Biochemist: Which surface does this minibinder cover on its target, a DUF2442 domain-containing protein from Anaerolinea?

Target sequence: MSTLVNEIQQARAQSVRITEDMLVVELTDGRVISVPLAWYPRLWYGSESERAHFEIIGEGEYIHWPELDEDLSVSGILKGRRSLENPESLKKWLAKRQK

Starting binder: QRIREYNQRNRGNREALLRLLRYLRYRAREAAEEAPDDEEINELLEEVEEFEESFESDINSEELKKNFSKYTRQFFELLQRFKRFERKVDARSQ

Predicted complex (target, then binder):
């Protein structure tokens, strides 16, 4: 019981890749997490190059996409957390990108 | 060889966080300049500046190395507060 919770709390990304429709995170302990990309609309609407431009920070605890201004917690991904960005904020962000 | 790669990666993580923190401060200063009487953004800017100063002074210390996850979590919380502020401002405009 405590081992499972401990593994979620200590989850650290080693690598990240994005397919057409999935966010895939390899953990330092060998697990691989795959979640729908559409859970994170900024990643979903990002270009392939913007999606590929990420930084793994906090010793693997967080992933930052500078061009998309998106930040994900690895433990949050494990817990099934999705983006909570409100529709108006997303709409404005999308409008700013159309230049 | 592996020890050198490990040490270089850990130094890069602290430097990457410092870079992100400086960018957050820059964004918070811009937001505060656009809303100079807004208590929420002014308080956030003060907290970001205090955190940055503390982080910069400790960046090479053993304390920061041992507690890096704590600093990273504090940064992430400040970042999320700023994004919540930014989303509120975006939601108010047409």
């Amino acid at each position: 019981m405590s081992t499972l919770v401990n593994e979620i709390q200590q989850a650290r990304a080693q690598s990240v890749r994005i397919t057409e429709d999935m966010l895939v995170v390899e953990l330092t302990d060998g697990r691989v997490i795959s979640v729908p990309l559409a859970w994170y609309p900024r990643l979903w609407y990002g270009s392939e190059s913007e999606r590929a431009h990420f930084e793994i920070i906090g010793e693997g605890e967080y992933i930052h996409w500078p061009e998309l201004d998106e930040d994900l917690s690895v433990s949050g991904i494990l817990k099934g957390r999705r983006s909570l960005e409100n529709p108006e904020s997303l709409k404005k962000w999308l409008a700013k990108r159309q230049k | 060889q592996r020890i050198r790669e490990y040490n270089q990666r850990n130094r890069g993580n602290r430097e990457a966080l410092l870079r992100l923190l400086r960018y957050l401060r820059y964004r918070a200063r811009e937001a505060a300049e656009e809303a100079p009487d807004d208590e929420e953004i002014n308080e956030l800017l003060e907290e970001v500046e205090e955190f940055e100063e503390s982080f910069e002074s400790d960046i090479n210390s053993e304390e920061l190395k041992k507690n890096f996850s704590k600093y990273t979590r504090q940064f992430f919380e400040l970042l999320q507060r700023f994004k919540r502020f930014e989303r509120k401002v975006d939601a108010r405009s047409q």

Structural biologist: A largely acidic stretch of strands and loops. The binder's first helix lies against target Glu55, Ile57, His64 and Asp69. Its third runs from target Glu59 past Tyr62 and Asp71 to Ser89 and Lys92. Every structure and binding outcome here is a prediction, with nothing measured.

Biochemist: Taking the best design so far as the baseline each time, how does the binder fare with p.Tyr26Asp + p.Ser69Leu + p.Arg87Trp?

Structural biologist: It ranks better and becomes the baseline. In the third helix, Arg87 lies against target Glu85 and Ser89; tryptophan also covers target Leu84 and makes a backbone hydrogen bond to Asn86. Leu69 rests on target Glu59 and Glu61, which serine only grazes. Position 26 makes no lasting contact either way. Added nonpolar surface plausibly helps, but the pose shifts and no substitution is isolated.

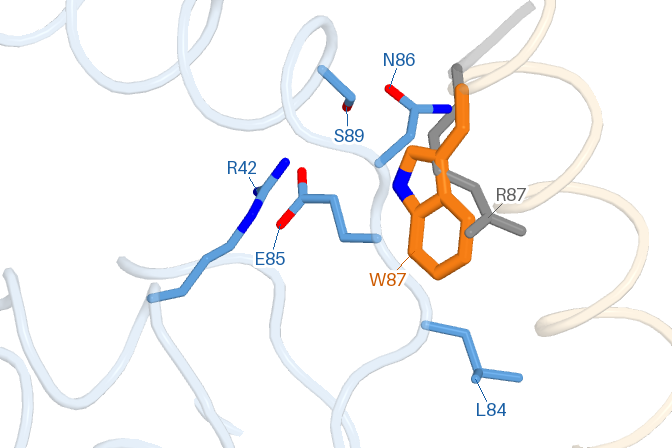
p.Arg87Trp near target Leu84, Glu85, Asn86 and Ser89, with the old side chain gray, the new one orange and target residues blue. In every panel, a dashed line is a polar contact in that particular model; a bond that most other predictions lack is treated as absent in the text.

Biochemist: What about p.Arg19Lys + p.Leu20Glu + p.Ala91Leu + p.Gln94Asp?

Structural biologist: That mutant ranks far worse, with no reliable placement on the target. In the baseline, Arg19 has no stable partner, Leu20 brushes target Ile57, and Ala91 and Gln94 sit by target Glu88. New carboxylates near an acidic surface may be repelled, though any of the substitutions could be responsible.

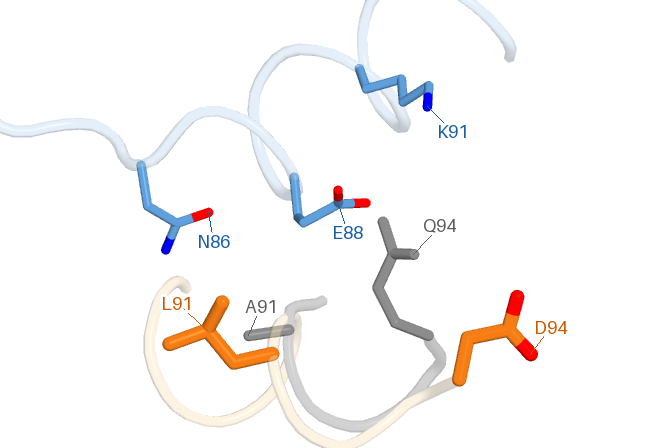
p.Ala91Leu and p.Gln94Asp near target Asn86, Glu88 and Lys91.

Biochemist: And p.Leu20Val + p.Phe68Tyr + p.Arg73Asn?

Structural biologist: This is expected to be a far weaker binder, and its pose is uncertain. Neutral asparagine cannot replace the salt bridge from third-helix Arg73 to target Glu61. Valine shortens the reach toward target Ile57, and tyrosine alters the ring lying on target Glu59. Their effects cannot be separated here.

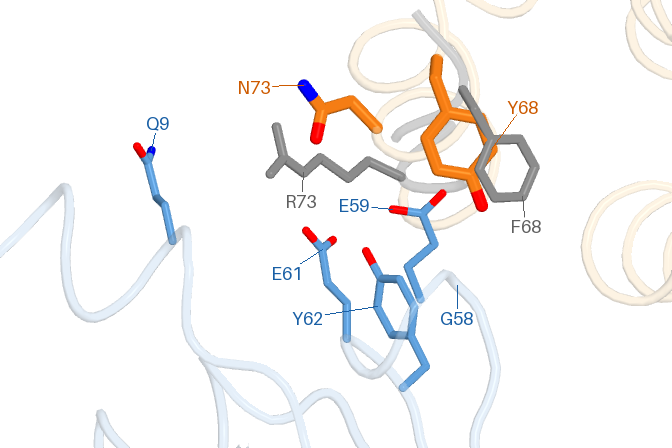
p.Phe68Tyr and p.Arg73Asn overlaid on the baseline pose near target Glu59, Glu61 and Tyr62.

Biochemist: What happens with p.Asn10Arg + p.Arg27Thr + p.Phe76Tyr?

Structural biologist: The modelled interaction gets far weaker, and no dependable complex emerges. All of these positions touch the target in the baseline. Asn10 hydrogen-bonds to target Glu59, Arg27 pairs with target Asp69, and Phe76 nestles among target Tyr62, Asp71, Leu72 and Ser73. Losing the charge pair or burying a hydroxyl could each be costly.

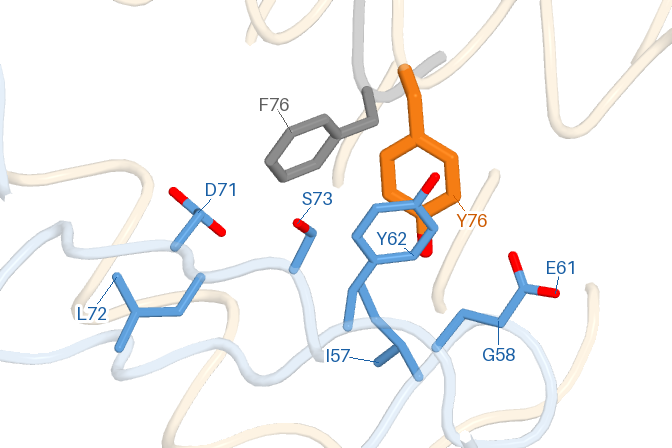
p.Phe76Tyr overlaid on the baseline pose near target Tyr62, Asp71, Leu72 and Ser73.

Biochemist: How about p.Tyr6Ser + p.Arg19Gln + p.Phe76Leu + p.Lys83Gly?

Structural biologist: It ranks far worse, without a trustworthy pose. Tyr6 and Arg19 contribute little contact in this baseline, so I suspect the third helix. Leucine removes the ring at 76, and glycine removes Lys83's salt bridges to target Asp69 and Asp71, along with its hydrogen bond to the Asp69 backbone.

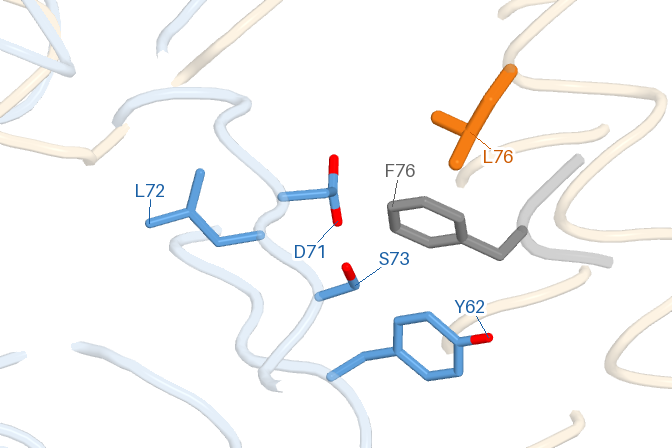
p.Phe76Leu overlaid on the baseline pose near target Tyr62, Asp71, Leu72 and Ser73.

Biochemist: What does p.Lys83Ala do alone?

Structural biologist: The predicted interaction gets far weaker, and the binder has no convincing position. Alanine suits a helix, so the likely cause is the missing ammonium group between target Asp69 and Asp71. This loss could also account for the preceding result.

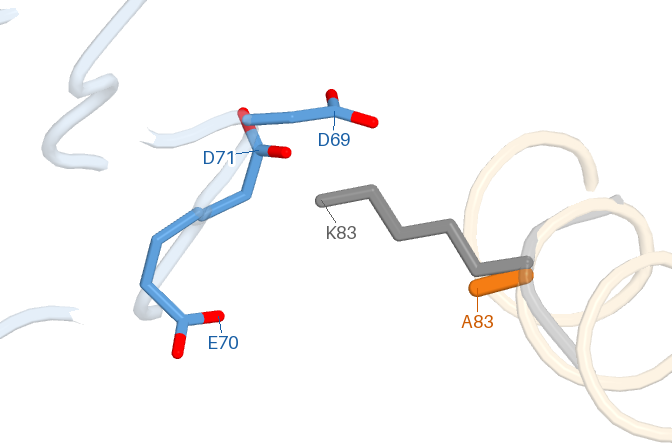
p.Lys83Ala overlaid on the baseline pose near target Asp69, Glu70 and Asp71.

Biochemist: And p.Arg11Asp?

Structural biologist: It ranks better and is carried forward. Neither side chain at this first-helix position holds a target contact, so the effect looks indirect. The pose shifts: Arg19 gains a salt bridge to target Glu55 and Leu20 meets target His64, while Asn10 lets go of target Glu59 and Phe76 of target Leu72.

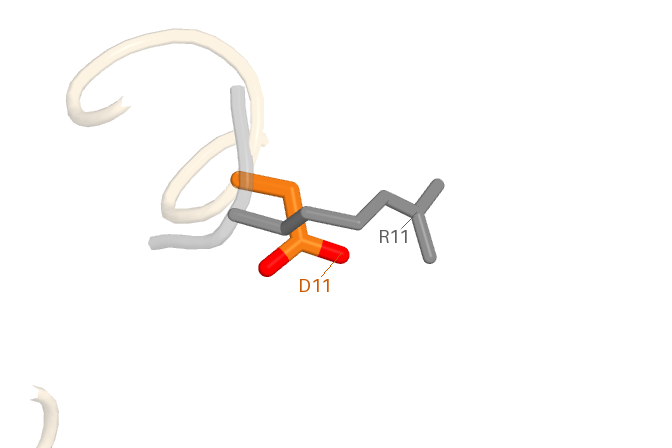
p.Arg11Asp with the old binder overlaid on the new pose and no target residue close enough to draw.

Biochemist: What comes of p.Leu20Lys + p.Phe76Trp + p.Asp90Glu?

Structural biologist: A weaker binder is expected. Lys20 trades target His64 for Ile57 and a salt bridge to Glu55. Trp76 adds target Leu72 and Ser73, and Glu90 moves its salt bridge from target Lys92 to Lys96. But the pose shifts, Arg19 loses target Glu55, and Lys83 loses its salt bridge to target Asp69. The new contacts apparently fail to repay the lost ones.

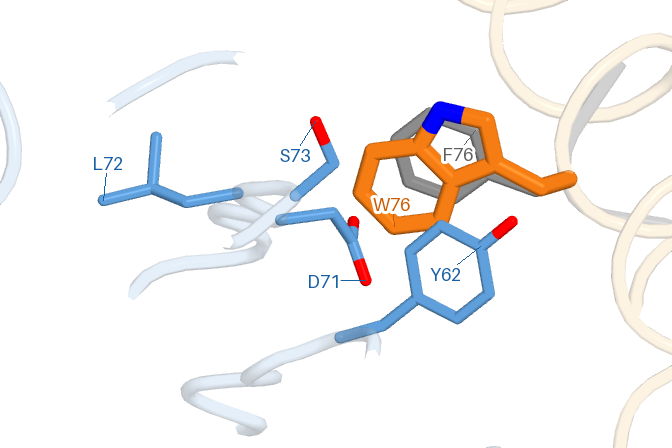
p.Phe76Trp near target Tyr62, Asp71, Leu72 and Ser73.

Biochemist: How does p.Arg27Ser fare?

Structural biologist: It ranks far worse, and the docking becomes unreliable. Serine has neither the length nor the charge to pair with target Asp69 from the first helix. Together with the Lys83 result, this suggests that the aspartate anchors both helices.

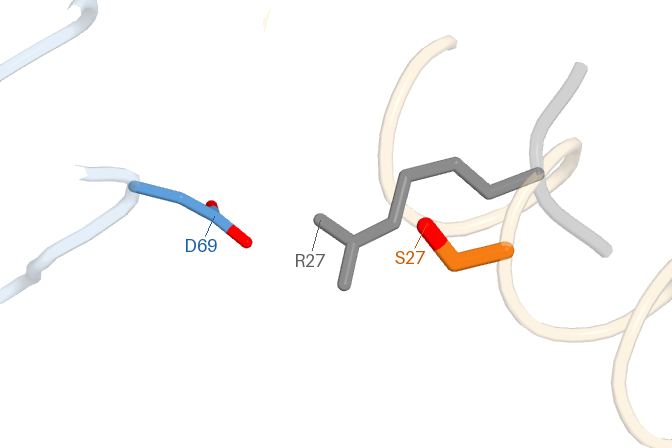
p.Arg27Ser overlaid on the baseline pose near target Asp69.

Biochemist: And p.Arg19Gly?

Structural biologist: The modelled interaction gets weaker, though a pose survives. The salt bridge to target Glu55 disappears, and binder Glu86 ends up near the like-charged target Asp69. Glycine may also loosen the first helix.

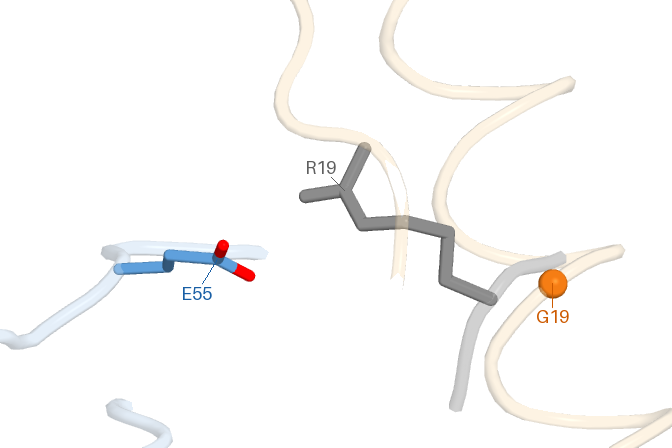
p.Arg19Gly near target Glu55.

Biochemist: What about p.Ala91Glu?

Structural biologist: This mutant ranks worse. Late in the third helix, alanine lightly touches target Asn86 and Glu88, whereas glutamate finds no lasting partner. Repulsion from Glu88 is a reasonable guess.

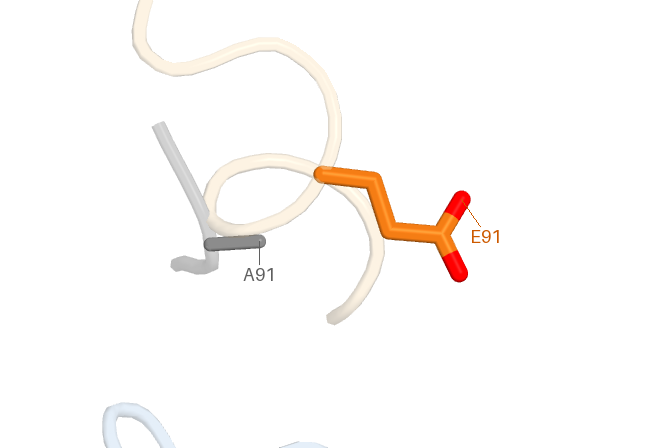
p.Ala91Glu with the old binder overlaid on the new pose and no target residue close enough to draw.

Biochemist: And p.Phe68Tyr by itself?

Structural biologist: It is expected to be a stronger binder and becomes the baseline. The third-helix ring still lies on target Glu59, and binder Asn13 gains a hydrogen bond to the backbone of target Ile56. A hydroxyl may suit this polar edge. Its earlier poor showing therefore probably comes from its companions, although the baseline differs.

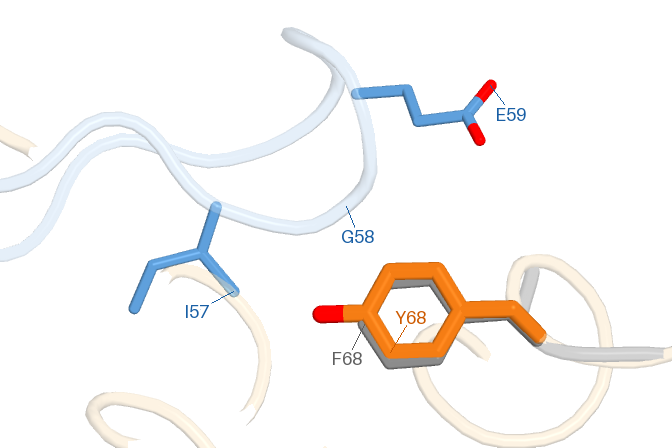
p.Phe68Tyr near target Ile57, Gly58 and Glu59.

Biochemist: What follows from p.Arg2Ala + p.Tyr6Arg + p.Asn13Arg + p.Glu50Ala?

Structural biologist: The modelled interaction gets far weaker. Tyr6, in the N-terminal loop, rests on target Ile56, and arginine gives that up. Arg13 only skims target Ile56 and Glu59, losing asparagine's hydrogen bond. Positions 2 and 50 stay out of contact, so the losses around Ile56 are the likeliest explanation.

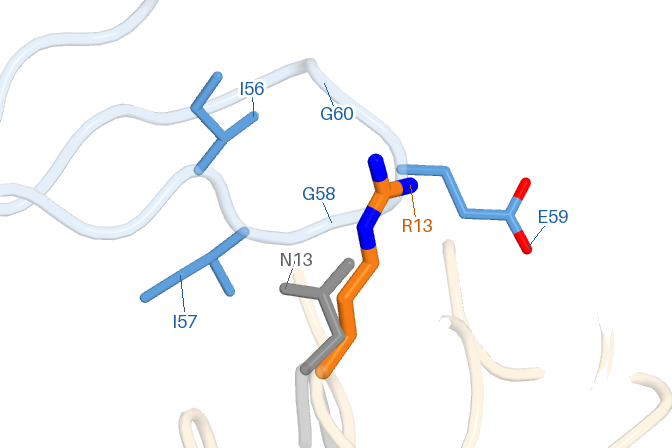
p.Asn13Arg near target Ile56, Ile57 and Glu59.

Biochemist: How does p.Ala16Arg do?

Structural biologist: It ranks worse. In the first helix, alanine sits against target Ile57, while arginine reaches to target Glu55 and forms a salt bridge. Asn13's hydrogen bond to target Ile56 also goes, so the new charge pair seems to cost more than it brings.

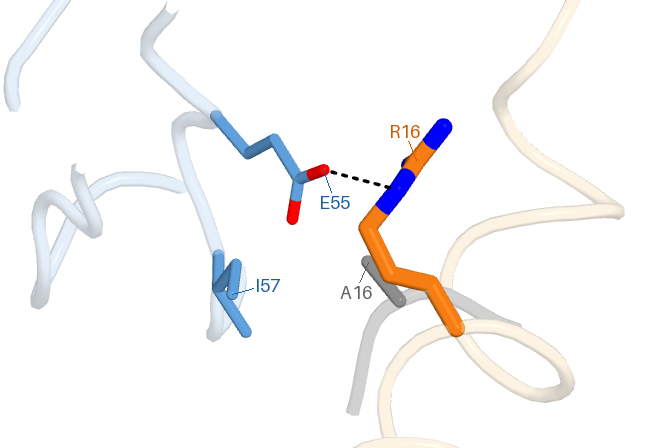
p.Ala16Arg near target Glu55 and Ile57.

Biochemist: And p.Glu5Arg + p.Ala16Arg + p.Phe75Trp?

Structural biologist: The modelled interaction gets stronger, and all are kept. Arg5 and Trp75 replace residues with no stable contact: Arg5 meets target Ser15 and pairs with Glu26, while Trp75 reaches target Ile57 and Asp71. Arg16 takes target Glu55 from Arg19. In the shifted pose, Asn13's hydrogen bond is lost, but the N-terminal loop settles along target Val16 and Arg17. Since p.Ala16Arg alone ranks worse, the gain presumably needs one or both companions.

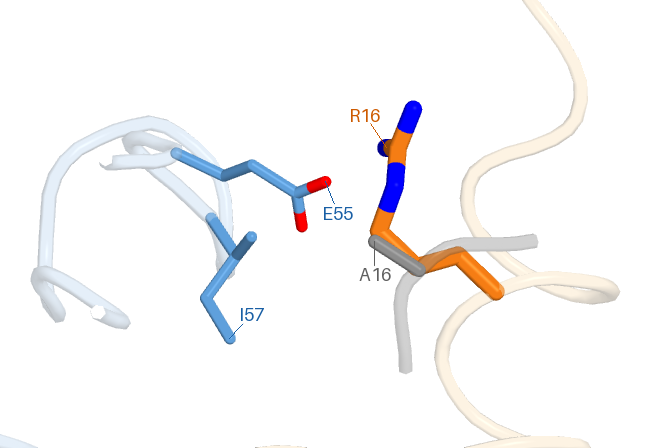
p.Ala16Arg in the combined mutant, near target Glu55 and Ile57.

Biochemist: What about p.Asn7Asp + p.Leu69Ile + p.Phe76Leu?

Structural biologist: It ranks far worse, with no credible pose. Asn7 has no regular partner, but Leu69 covers target Gly58 and Glu59, where a beta-branched isoleucine may fit poorly. Leucine at 76 again removes the ring beside target Tyr62.

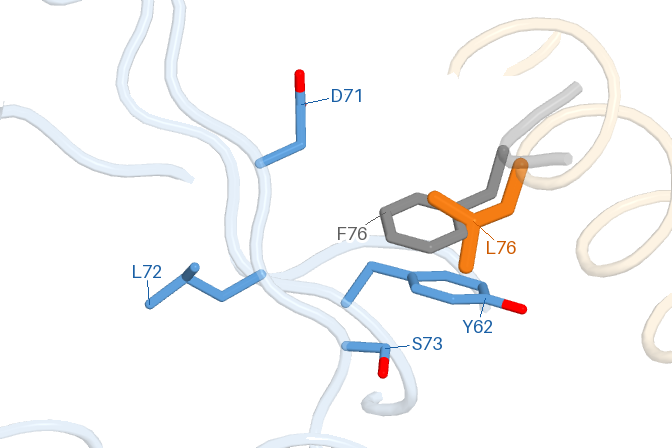
p.Phe76Leu near target Tyr62, Asp71, Leu72 and Ser73.

Biochemist: And p.Arg4Met + p.Tyr6Leu + p.Phe76Leu?

Structural biologist: A far weaker binder is expected, again with an unresolved pose. In the baseline, Arg4 hydrogen-bonds to the backbones of target Val16 and Phe54, and Tyr6 lies on target Ile56 and Glu59. Every mutant carrying p.Phe76Leu loses its pose, which makes that substitution suspect, but it never appears alone.

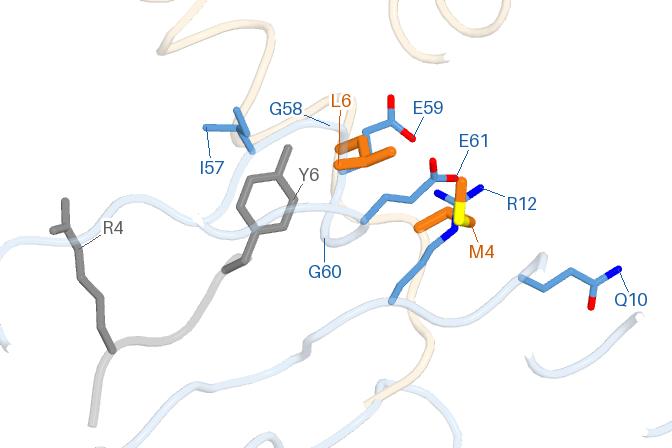
p.Arg4Met and p.Tyr6Leu overlaid on the baseline pose near target Arg12, Ile57 and Glu59.

Biochemist: How about p.Arg4Glu + p.Tyr23Asn + p.Thr72Ala + p.Gln80Met?

Structural biologist: This ranks better and is the new baseline. Glu4 loses arginine's hydrogen bonds, Ala72 loosens the contact with target Gly58 and Tyr62, position 80 still just brushes target Asp71, and 23 stays out of contact. Arg19 regains its salt bridge to target Glu55, while Arg16 instead lies across that residue and Ile57. That rearrangement may help, but the substituted residues' own contacts do not explain the gain.

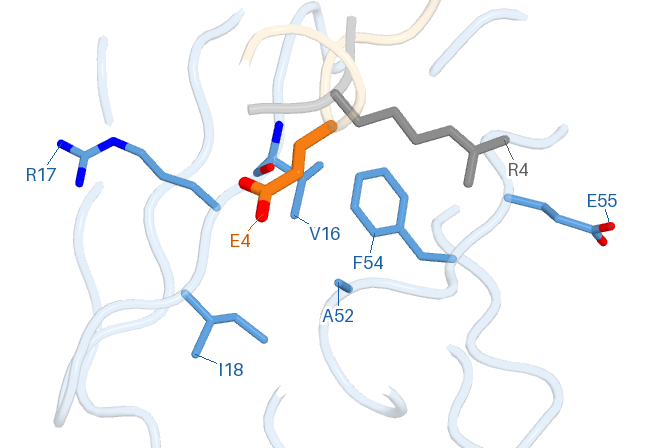
p.Arg4Glu near target Val16, Arg17, Ala52 and Phe54.

Biochemist: And p.Ser54Gly + p.Leu79Val + p.Gln94Asn?

Structural biologist: It ranks about the same, so the baseline stays. Position 54, in the second helix, has no target contact. The shorter Val79 retreats from target Asp71, and Asn94 loses target Glu88. Added contacts from binder Trp75, Lys83 and Asp90 may compensate.

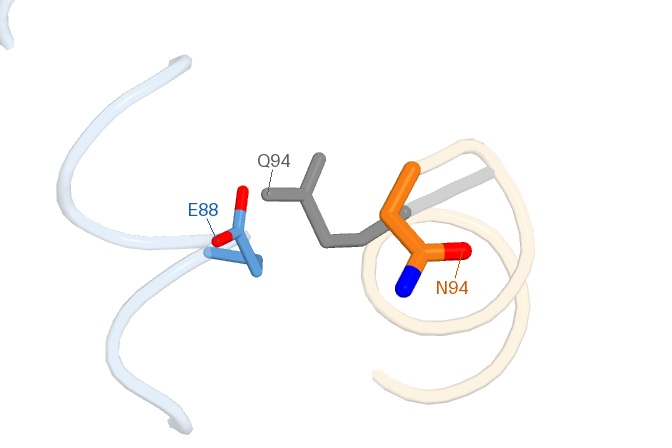
p.Gln94Asn near target Glu88.

Biochemist: Which design is best overall?

Structural biologist: The one completed by p.Arg4Glu + p.Tyr23Asn + p.Thr72Ala + p.Gln80Met. It ranks far better than the start, and its interface is confidently predicted.

Its sequence is QRIERYNQRNDGNRERLLRLLRNLRDRAREAAEEAPDDEEINELLEEVEEFEESFESDINSEELKKNYLKYARQWFELLMRFKRFEWKVDARSQ

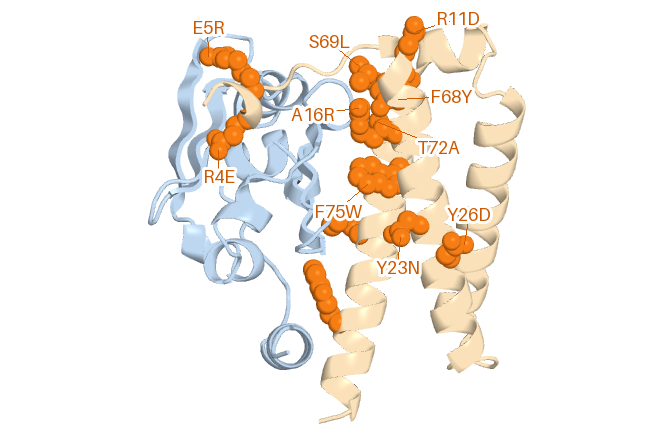
The final complex, with the target pale blue, the binder pale orange and side chains that differ from the start as orange spheres.

Biochemist: So what does this target want from a binder?

Structural biologist: The predictions favor long, positive side chains placed at its carboxylates. Single substitutions show this best for binder Lys83 at target Asp69 and Asp71, Arg27 at Asp69, and Arg19 at Glu55. Binder Arg73 adds a bridge to target Glu61, and Asp90 complements target Lys92.

Around those, they favor aromatic and nonpolar cover. Tyr68 beside target Glu59 is supported on its own. The evidence is less direct for Phe76 and Trp75 at target Tyr62, Leu20 and Tyr6 at target Ile57 and Ile56, Leu69 at target Gly58, and Trp87 at target Leu84.

They disfavor stripping the charge from binder positions 19, 27 or 83, putting an acid at 91 and, more tentatively, replacing Phe76. They also discourage adding positive charge indiscriminately, since a new salt bridge can come at the expense of existing contacts.